# Minibinder edits against an archaeal HTH arsR-type protein

Target, an HTH arsR-type domain-containing protein from a Candidatus Bathyarchaeota archaeon: MNDPEIKQLLEKILCILKLVHSKEIVKEKERILKNETKRKVYDLCDGNHTVTDIAVELNTTQPNVSYHLASLLESGLILYKDVGGKRYYSKSLE

Starting design, a 79-residue minibinder: QVWRFPAGAARGSSVAQDIRRAYVLIGYYQEGNPAALLRAARRFLELWRRRYRRASRSERVLARAVIEALEELIEKVEQ

This is the structural model for those sequences.
């Protein structure tokens, strides 16, 4: 389906949910992103970076980046998409 | 392009669960699956109706906004 009104309603729902949880989001982000490496990984989750891209950018290993991505995924701060056999990561709350 | 959480990844908090539920709806929209979108939206609406009944006066304004947006979504998809 390709109905712009439906898309707008979905975006509205997401926006309202962020307002509902605004205080909890701030608090949870502060707690989770205290870890400097995890925060740097999170900042690079912009929809255009794979695990390898992040590891190169931060001059660290893929296993180290994967560990932090798994943590961020579990917390709900990020999500992923698979395009052309590659996995990209984006922030769920922005 | 369909954004996803891994299975079980968001079970730690109500924030993560609600955001996951919203992205499930977005995903079914992007896949062009109105039946799945309706089922997920109706379940989410039921959850919010229960929350509304237990909500304080200050919480009810935004809870009502979620409910109304979900009702409008369901109505539009059913057309």
């Amino acid at each position: 389906m390709n109905d712009p009104e439906i898309k707008q309603l979905l975006e509205k729902i997401l926006c309202i949910l962020k307002l509902v949880h605004s205080k909890e989001i701030v608090k949870e982000k502060e707690r989770i992103l205290k870890n400097e490496t995890k925060r740097k990984v999170y900042d690079l989750c912009d929809g255009n970076h794979t695990v390898t891209d992040i590891a190169v950018e931060l001059n660290t290993t893929q296993p180290n980046v994967s560990y932090h991505l798994a943590s961020l995924l579990e917390s709900g701060l990020i999500l992923y998409k698979d395009v052309g056999g590659k996995r990209y990561y984006s922030k769920s709350l922005e | 392009q369909v954004w996803r959480f891994p299975a079980g990844a968001a079970r730690g908090s109500s924030v993560a669960q609600d955001i996951r539920r919203a992205y499930v709806l977005i995903g079914y929209y992007q896949e062009g699956n109105p039946a799945a979108l309706l089922r997920a939206a109706r379940r989410f609406l039921e959850l919010w109706r229960r929350r509304y009944r237990r909500a304080s006066r200050s919480e009810r304004v935004l809870a009502r906004a979620v409910i109304e947006a979900l009702e409008e979504l369901i109505e539009k998809v059913e057309q």

## The site

The binder's three helices met the target's N-terminal helical stretch, including the nonpolar side chains of I6, L9, L10, I13, L14, I16, L17 and V20. Its N-terminal loop lay along the target strand carrying L79, Y80 and K81, with a backbone hydrogen bond from binder R4 to target Y80. Helix 1 of the binder also reached target H21, E24, I25, S92 and L93.

All structures here were predicted, and the binding outcomes were computed from them rather than measured. Each trial edited the working design, meaning the best one so far, and was compared with it.

## Helix 1 and its neighbours

Trial 1 made V15->A + A16->L, and predicted binding rose sharply. Both positions lay at the start of binder helix 1. A16 had only grazed target S75 and G76, whereas leucine reached target E28, L77 and L93. The smaller A15 kept target H21 and E24 but gave up I25. Nearby, binder S13 gained target E28, and binder I19 gained target L17 and K18. Leucine probably filled vacant nonpolar space while alanine let the helix settle, though their shares could not be separated. Both edits entered the working design.

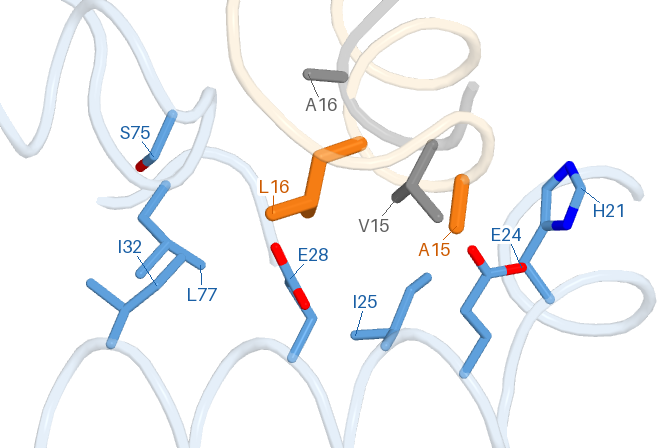
V15->A and A16->L are shown with old side chains in gray, new ones in orange, and target residues including H21, E24, E28 and L77 in blue. Throughout, dashed lines are the polar contacts of just the one model drawn; the text goes by what most predictions agree on, which may be fewer bonds.

Bearing S13->T + L16->I in trial 2, the binder was predicted to bind less strongly. In the loop, T13 added a hydrogen bond to target E24. I16 touched target G76 and L93 but no longer E28 or L77, and binder I19 lost target I25. Isoleucine branches closer to the backbone than leucine, so shape may have mattered more than nonpolar bulk. The pair was dropped.

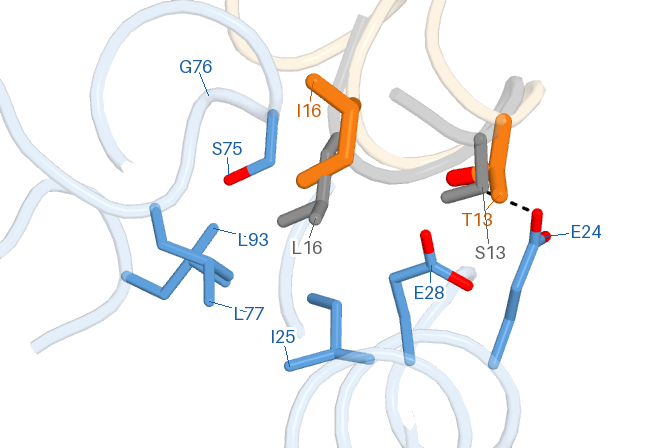
S13->T and L16->I are shown with target E24, E28, G76, L77 and L93.

With the working design as the baseline, L25->K + E72->P in trial 3 left predicted affinity about level. Lysine in helix 1 only brushed target L10, where leucine had rested against it. Proline in helix 3 kept the glutamate's contact with target L9, while binder V66 lost target L17 and binder L73 traded target I13 for I6. Proline usually strains a helix, but no net cost appeared. Neither edit was kept.

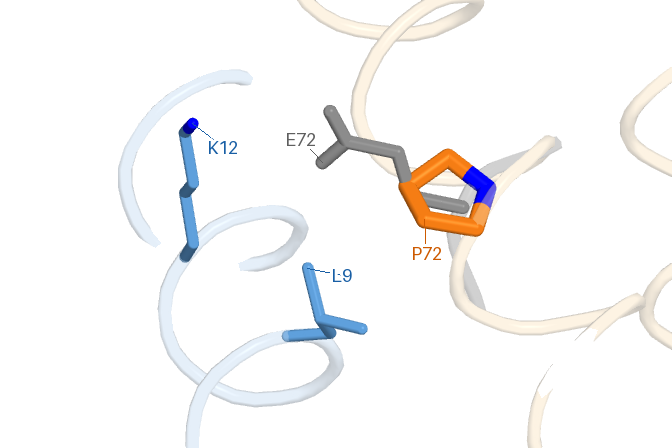
E72->P is shown beside target L9 and K12.

Following L25->F + F44->L in trial 4, the modelled complex was about equally stable. F25 lay against target L10 as leucine had. In helix 2, the shorter L44 hardly reached target L17, which phenylalanine had contacted, and binder W48 picked up target H21. Other binder residues covering target L17 may have made up the difference. The working design stood.

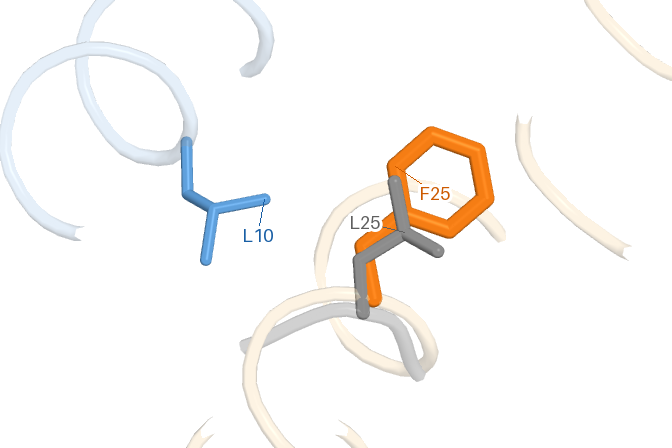
L25->F is shown next to target L10.

## The N-terminal loop and the helix faces

For trial 5, A15->L + A69->E, the prediction was weaker binding. L15 added target I25 to H21 and E24, but binder L16 lost target E28 and L77 while gaining G76. In helix 3, E69 reached target K12 and stayed against I13, setting a charge beside a nonpolar side chain. Either crowding at position 15 or that charge could have been responsible, and both edits were discarded.

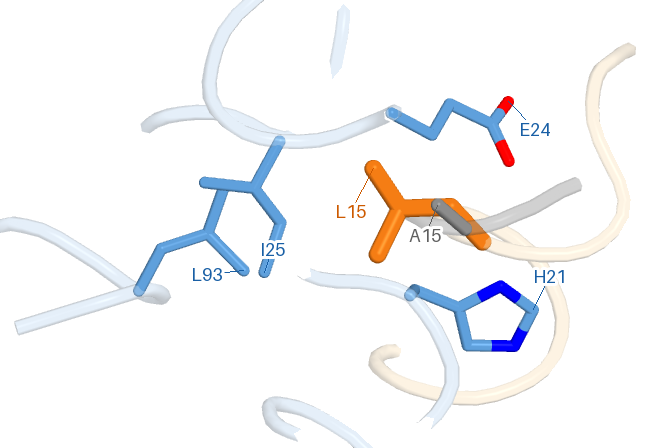
A15->L is shown among target H21, E24, I25 and L93.

Carrying P6->A + W48->F in trial 6, the binder was expected to hold the target less tightly. A6 in the loop still met target L73, and F48 in helix 2 still met target L17. The only contact lost was between binder I19 and target L93. A smaller aromatic ring or a looser loop might have cost something, but the contacts did not settle it. Neither edit went forward.

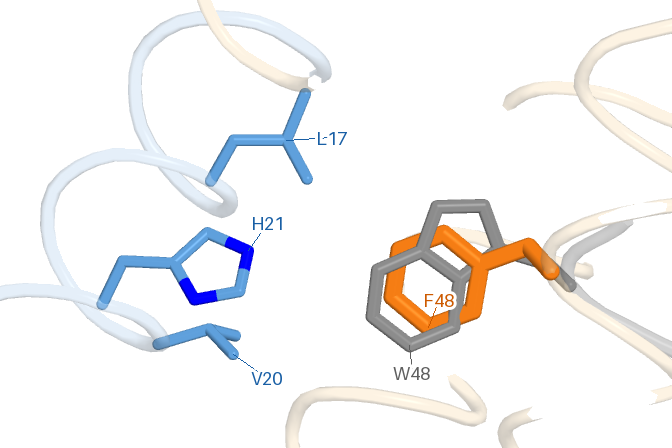
W48->F is shown with target L17, V20 and H21.

Against the working design, P6->L + L16->S in trial 7 lowered predicted affinity greatly. L6 added target E74 to its contact with target L73. S16, however, only skimmed target S75, giving up leucine's contacts with target E28, L77 and L93. Binder S13 and I19 also lost target E28 and I25, respectively. A small polar side chain probably left this patch unfilled, although the loop edit may have contributed. The pair was rejected.

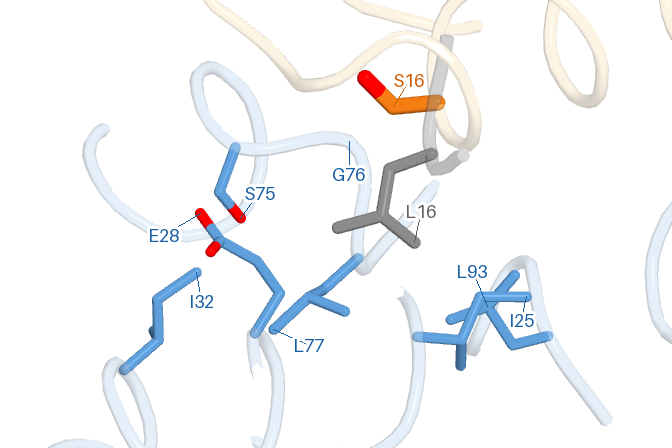
L16->S is shown with target E28, S75, L77 and L93.

After A9->G + A15->V in trial 8, the modelled complex was less stable. Loop position 9 had no lasting target contact either way. The restored valine regained target I25 but left H21, and binder L16 again shifted from target E28 toward G76. The resemblance to trial 5 suggested that bulk at position 15 displaced its neighbour, though glycine could also have loosened the loop. The working design kept both alanines.

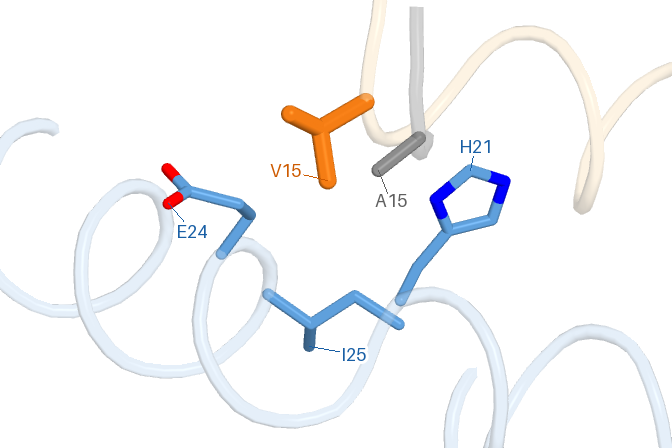
A15->V is shown with target H21, E24 and I25.

## Along the target's N-terminal stretch

Trial 9 introduced Y29->F + E72->V, and predicted binding was essentially flat. Without the tyrosine hydroxyl, this helix 1 position lost its hydrogen bond to the backbone of target D3. The ring still covered target M1, I6, K7 and L10, and added N2. V72 touched target L9 as glutamate had. The hydrogen bond therefore seemed dispensable, and the edits were not adopted.

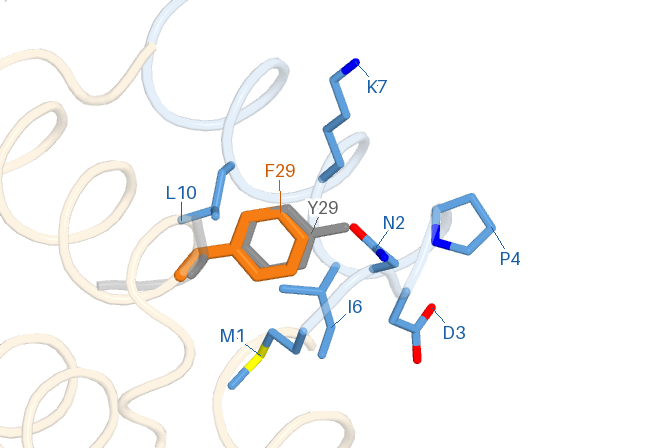
Y29->F is shown with target M1, N2, D3, I6, K7 and L10.

With A7->P + V66->L in trial 10, the binder was predicted to bind with much the same strength. Loop position 7 made no sustained target contact before or after. In helix 3, the longer L66 added target I13 to valine's I16 and L17, while binder A65 lost target I16. Nonpolar contact seemed to have been redistributed more than increased. The working design did not change.

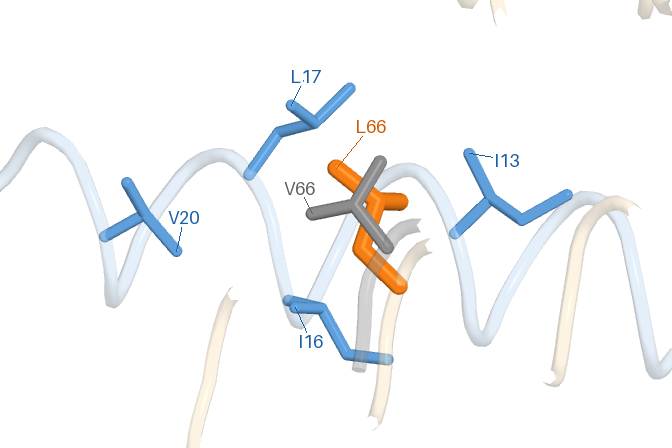
V66->L is shown against target I13, I16, L17 and V20.

Relative to the working design, N33->E + P34->I in trial 11 kept predicted affinity near baseline. Loop residue N33 had been just within reach of target M1, and glutamate made no consistent contact. I34 took over proline's contact with target M1 at the start of helix 2. Binder L25, Y29 and L37 lost target L10, K7 and M1, respectively, which suggested that this edge had some slack. Both edits were set aside.

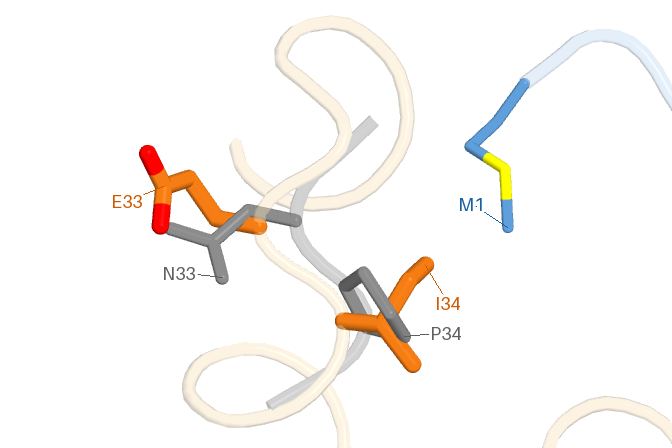
N33->E and P34->I are shown near target M1.

## The middle and margins of the interface

Following P6->V + I19->Q in trial 12, the modelled complex was far less stable. V6 maintained the loop's contact with target L73. In helix 1, I19 had nestled among target L14, L17, K18, I25 and L93, and glutamine retained only I25 and L93. A polar amide in this largely nonpolar pocket was the likelier cause, although it was not tested alone. The pair was dropped.

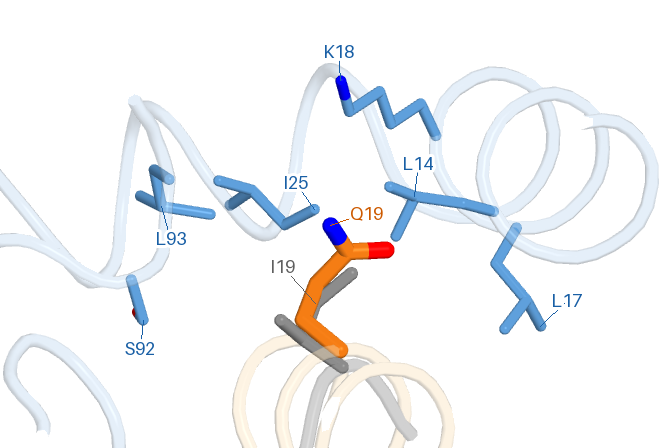
I19->Q is shown among target L14, L17, K18, I25 and L93.

The prediction for trial 13, Q1->L + K76->R, was little change in binding. At the binder's N-terminus, leucine settled against target V83, which glutamine had only grazed. In helix 3, arginine preserved lysine's salt bridge to target E5, added one to D3 and exchanged target L9 for I6. Charge pairs at an edge compete with water, which may explain the lack of gain. Neither edit was retained.

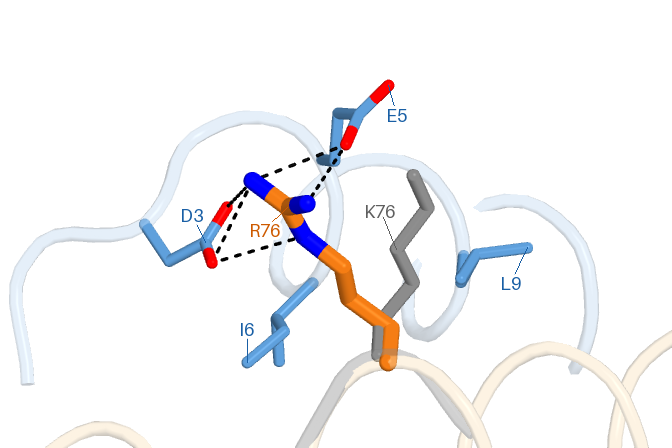
K76->R is shown with target D3, E5, I6 and L9.

Bearing P6->A + S13->E in trial 14, the binder was expected to bind about as strongly as before. A6 again met target L73. E13 gave up serine's contact with target E28, but the backbone at binder A15 and L16 formed hydrogen bonds to that residue, perhaps compensating. Since P6->A was tolerated here, W48->F became the likelier source of the loss in trial 6. The working design stayed in place.

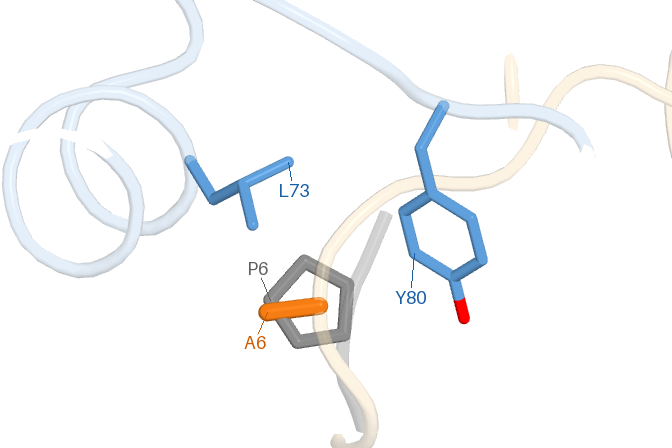
P6->A is shown beside target L73 and Y80.

Compared with the working design, A15->S + A69->L in trial 15 held predicted affinity roughly steady. Serine, nearly as small as alanine, kept target H21 and E24. L69 extended from target I13 to K12 and I16, while binder A65 lost target I16. Position 69 thus appeared to accept bulk, and position 15 a small polar group. The edits were not carried forward.

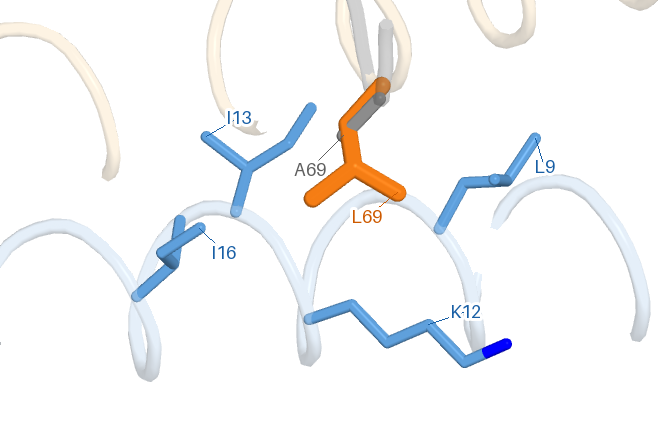
A69->L is shown with target L9, K12, I13 and I16.

After S13->N + G32->L in trial 16, the modelled complex was about as stable as before. N13 left target E28, and the backbone hydrogen bonds seen in trial 14 reappeared. In the loop after helix 1, leucine rested on target M1, which glycine had scarcely reached. Covering a chain end, often a mobile region, probably offered little. Neither edit was kept.

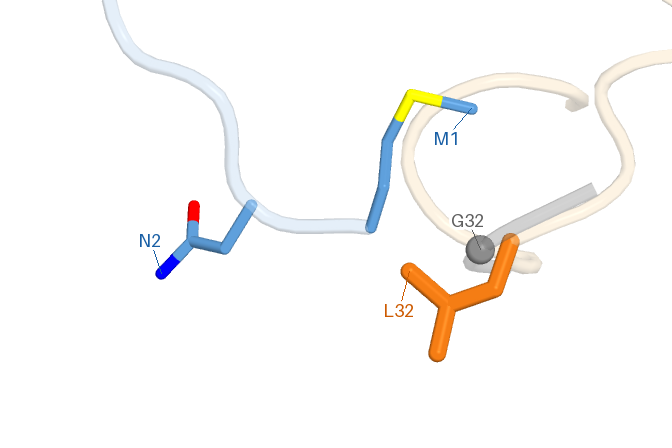
G32->L is shown near target M1 and N2.

## Around target L10, L14 and L79

Trial 17 made Y23->H + V66->L, and predicted binding went up. In helix 1, histidine preserved tyrosine's contacts with target L14 and L79 and its hydrogen bond to the backbone of target S92. The smaller ring no longer lay against S92, which binder I19 now reached while losing target K18. L66 again added target I13. V66->L had brought no gain alongside A7->P, so a better fit of histidine, alone or together with L66, was a plausible explanation. Both edits joined the working design.

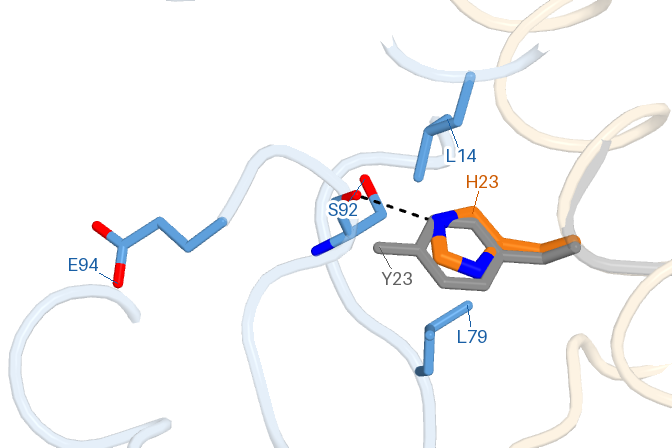
Y23->H is shown with target L14, L79, S92 and E94.

With F5->V + K76->A in trial 18, the binder's predicted binding strength was about unchanged. F5 in the loop had covered target G76, L79 and S92, whereas valine only brushed L79 and Y80. A76 gave up the salt bridge to target E5 and the close contact with I6. The contacts did not explain why these losses cost so little. The working design retained F5 and K76.

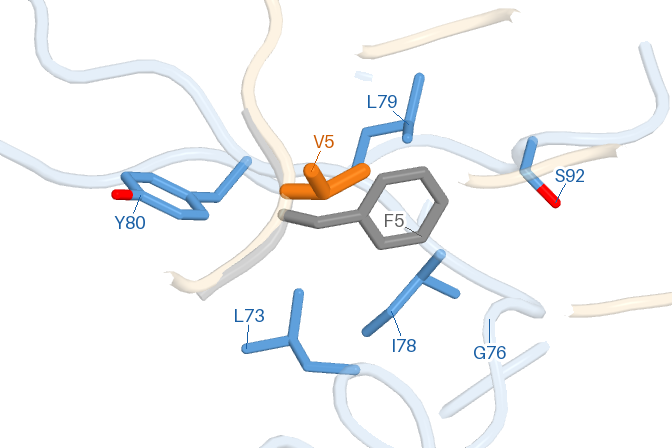
F5->V is shown with target G76, L79, Y80 and S92.

Taking the working design as the baseline, A22->N + Y29->L in trial 19 left predicted affinity much the same. In helix 1, N22 exchanged alanine's contact with target L14 for I13 and L17, and hydrogen-bonded to the backbone of target L10. L29 covered the same target residues as tyrosine, without the hydrogen bond to D3. Binder R11 gained a salt bridge to target E74, but binder I19 lost target L17 and I25, and binder H23 lost target L14. These gains and losses may have cancelled, and the edits were not adopted.

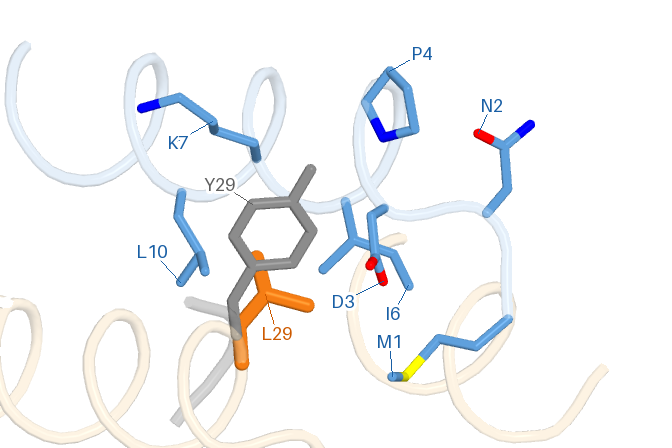
Y29->L is shown with target M1, D3, I6, K7 and L10.

## The final interface

The best design came from trial 17 and carried V15->A + A16->L + Y23->H + V66->L. It was predicted to bind far better than the starting design, with a confidently modelled interface.

Final sequence: QVWRFPAGAARGSSALQDIRRAHVLIGYYQEGNPAALLRAARRFLELWRRRYRRASRSERVLARALIEALEELIEKVEQ

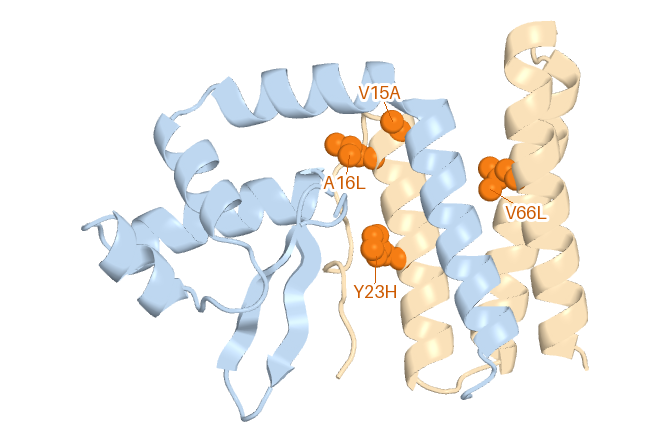
The whole final complex is shown with the target in pale blue, the binder in pale orange, and side chains that differ from the start as orange spheres.

## What the target wants

The predictions favored a close fit along binder helix 1, though every trial paired its edits and single-residue credit remained an inference. Position 16 did best with leucine, which finally lay against target S75 and L77, beside a small alanine or serine at 15. Position 19 favored nonpolar isoleucine among target L14, L17, I25 and L93. Histidine at 23, hydrogen-bonded to the backbone of target S92, was favored in combination with leucine at 66.

Binder W3 and the R4 backbone held the target strand, while binder I26, L62, L70 and L73 covered the target's nonpolar helical face, but none was varied. Extra salt bridges and contacts near the target's N-terminus brought no predicted gain.

The predictions argued most strongly against pairs that put a polar side chain at binder position 16 or 19. They also disfavored those with isoleucine at 16, valine or leucine at 15, glutamate at 69 or phenylalanine at 48.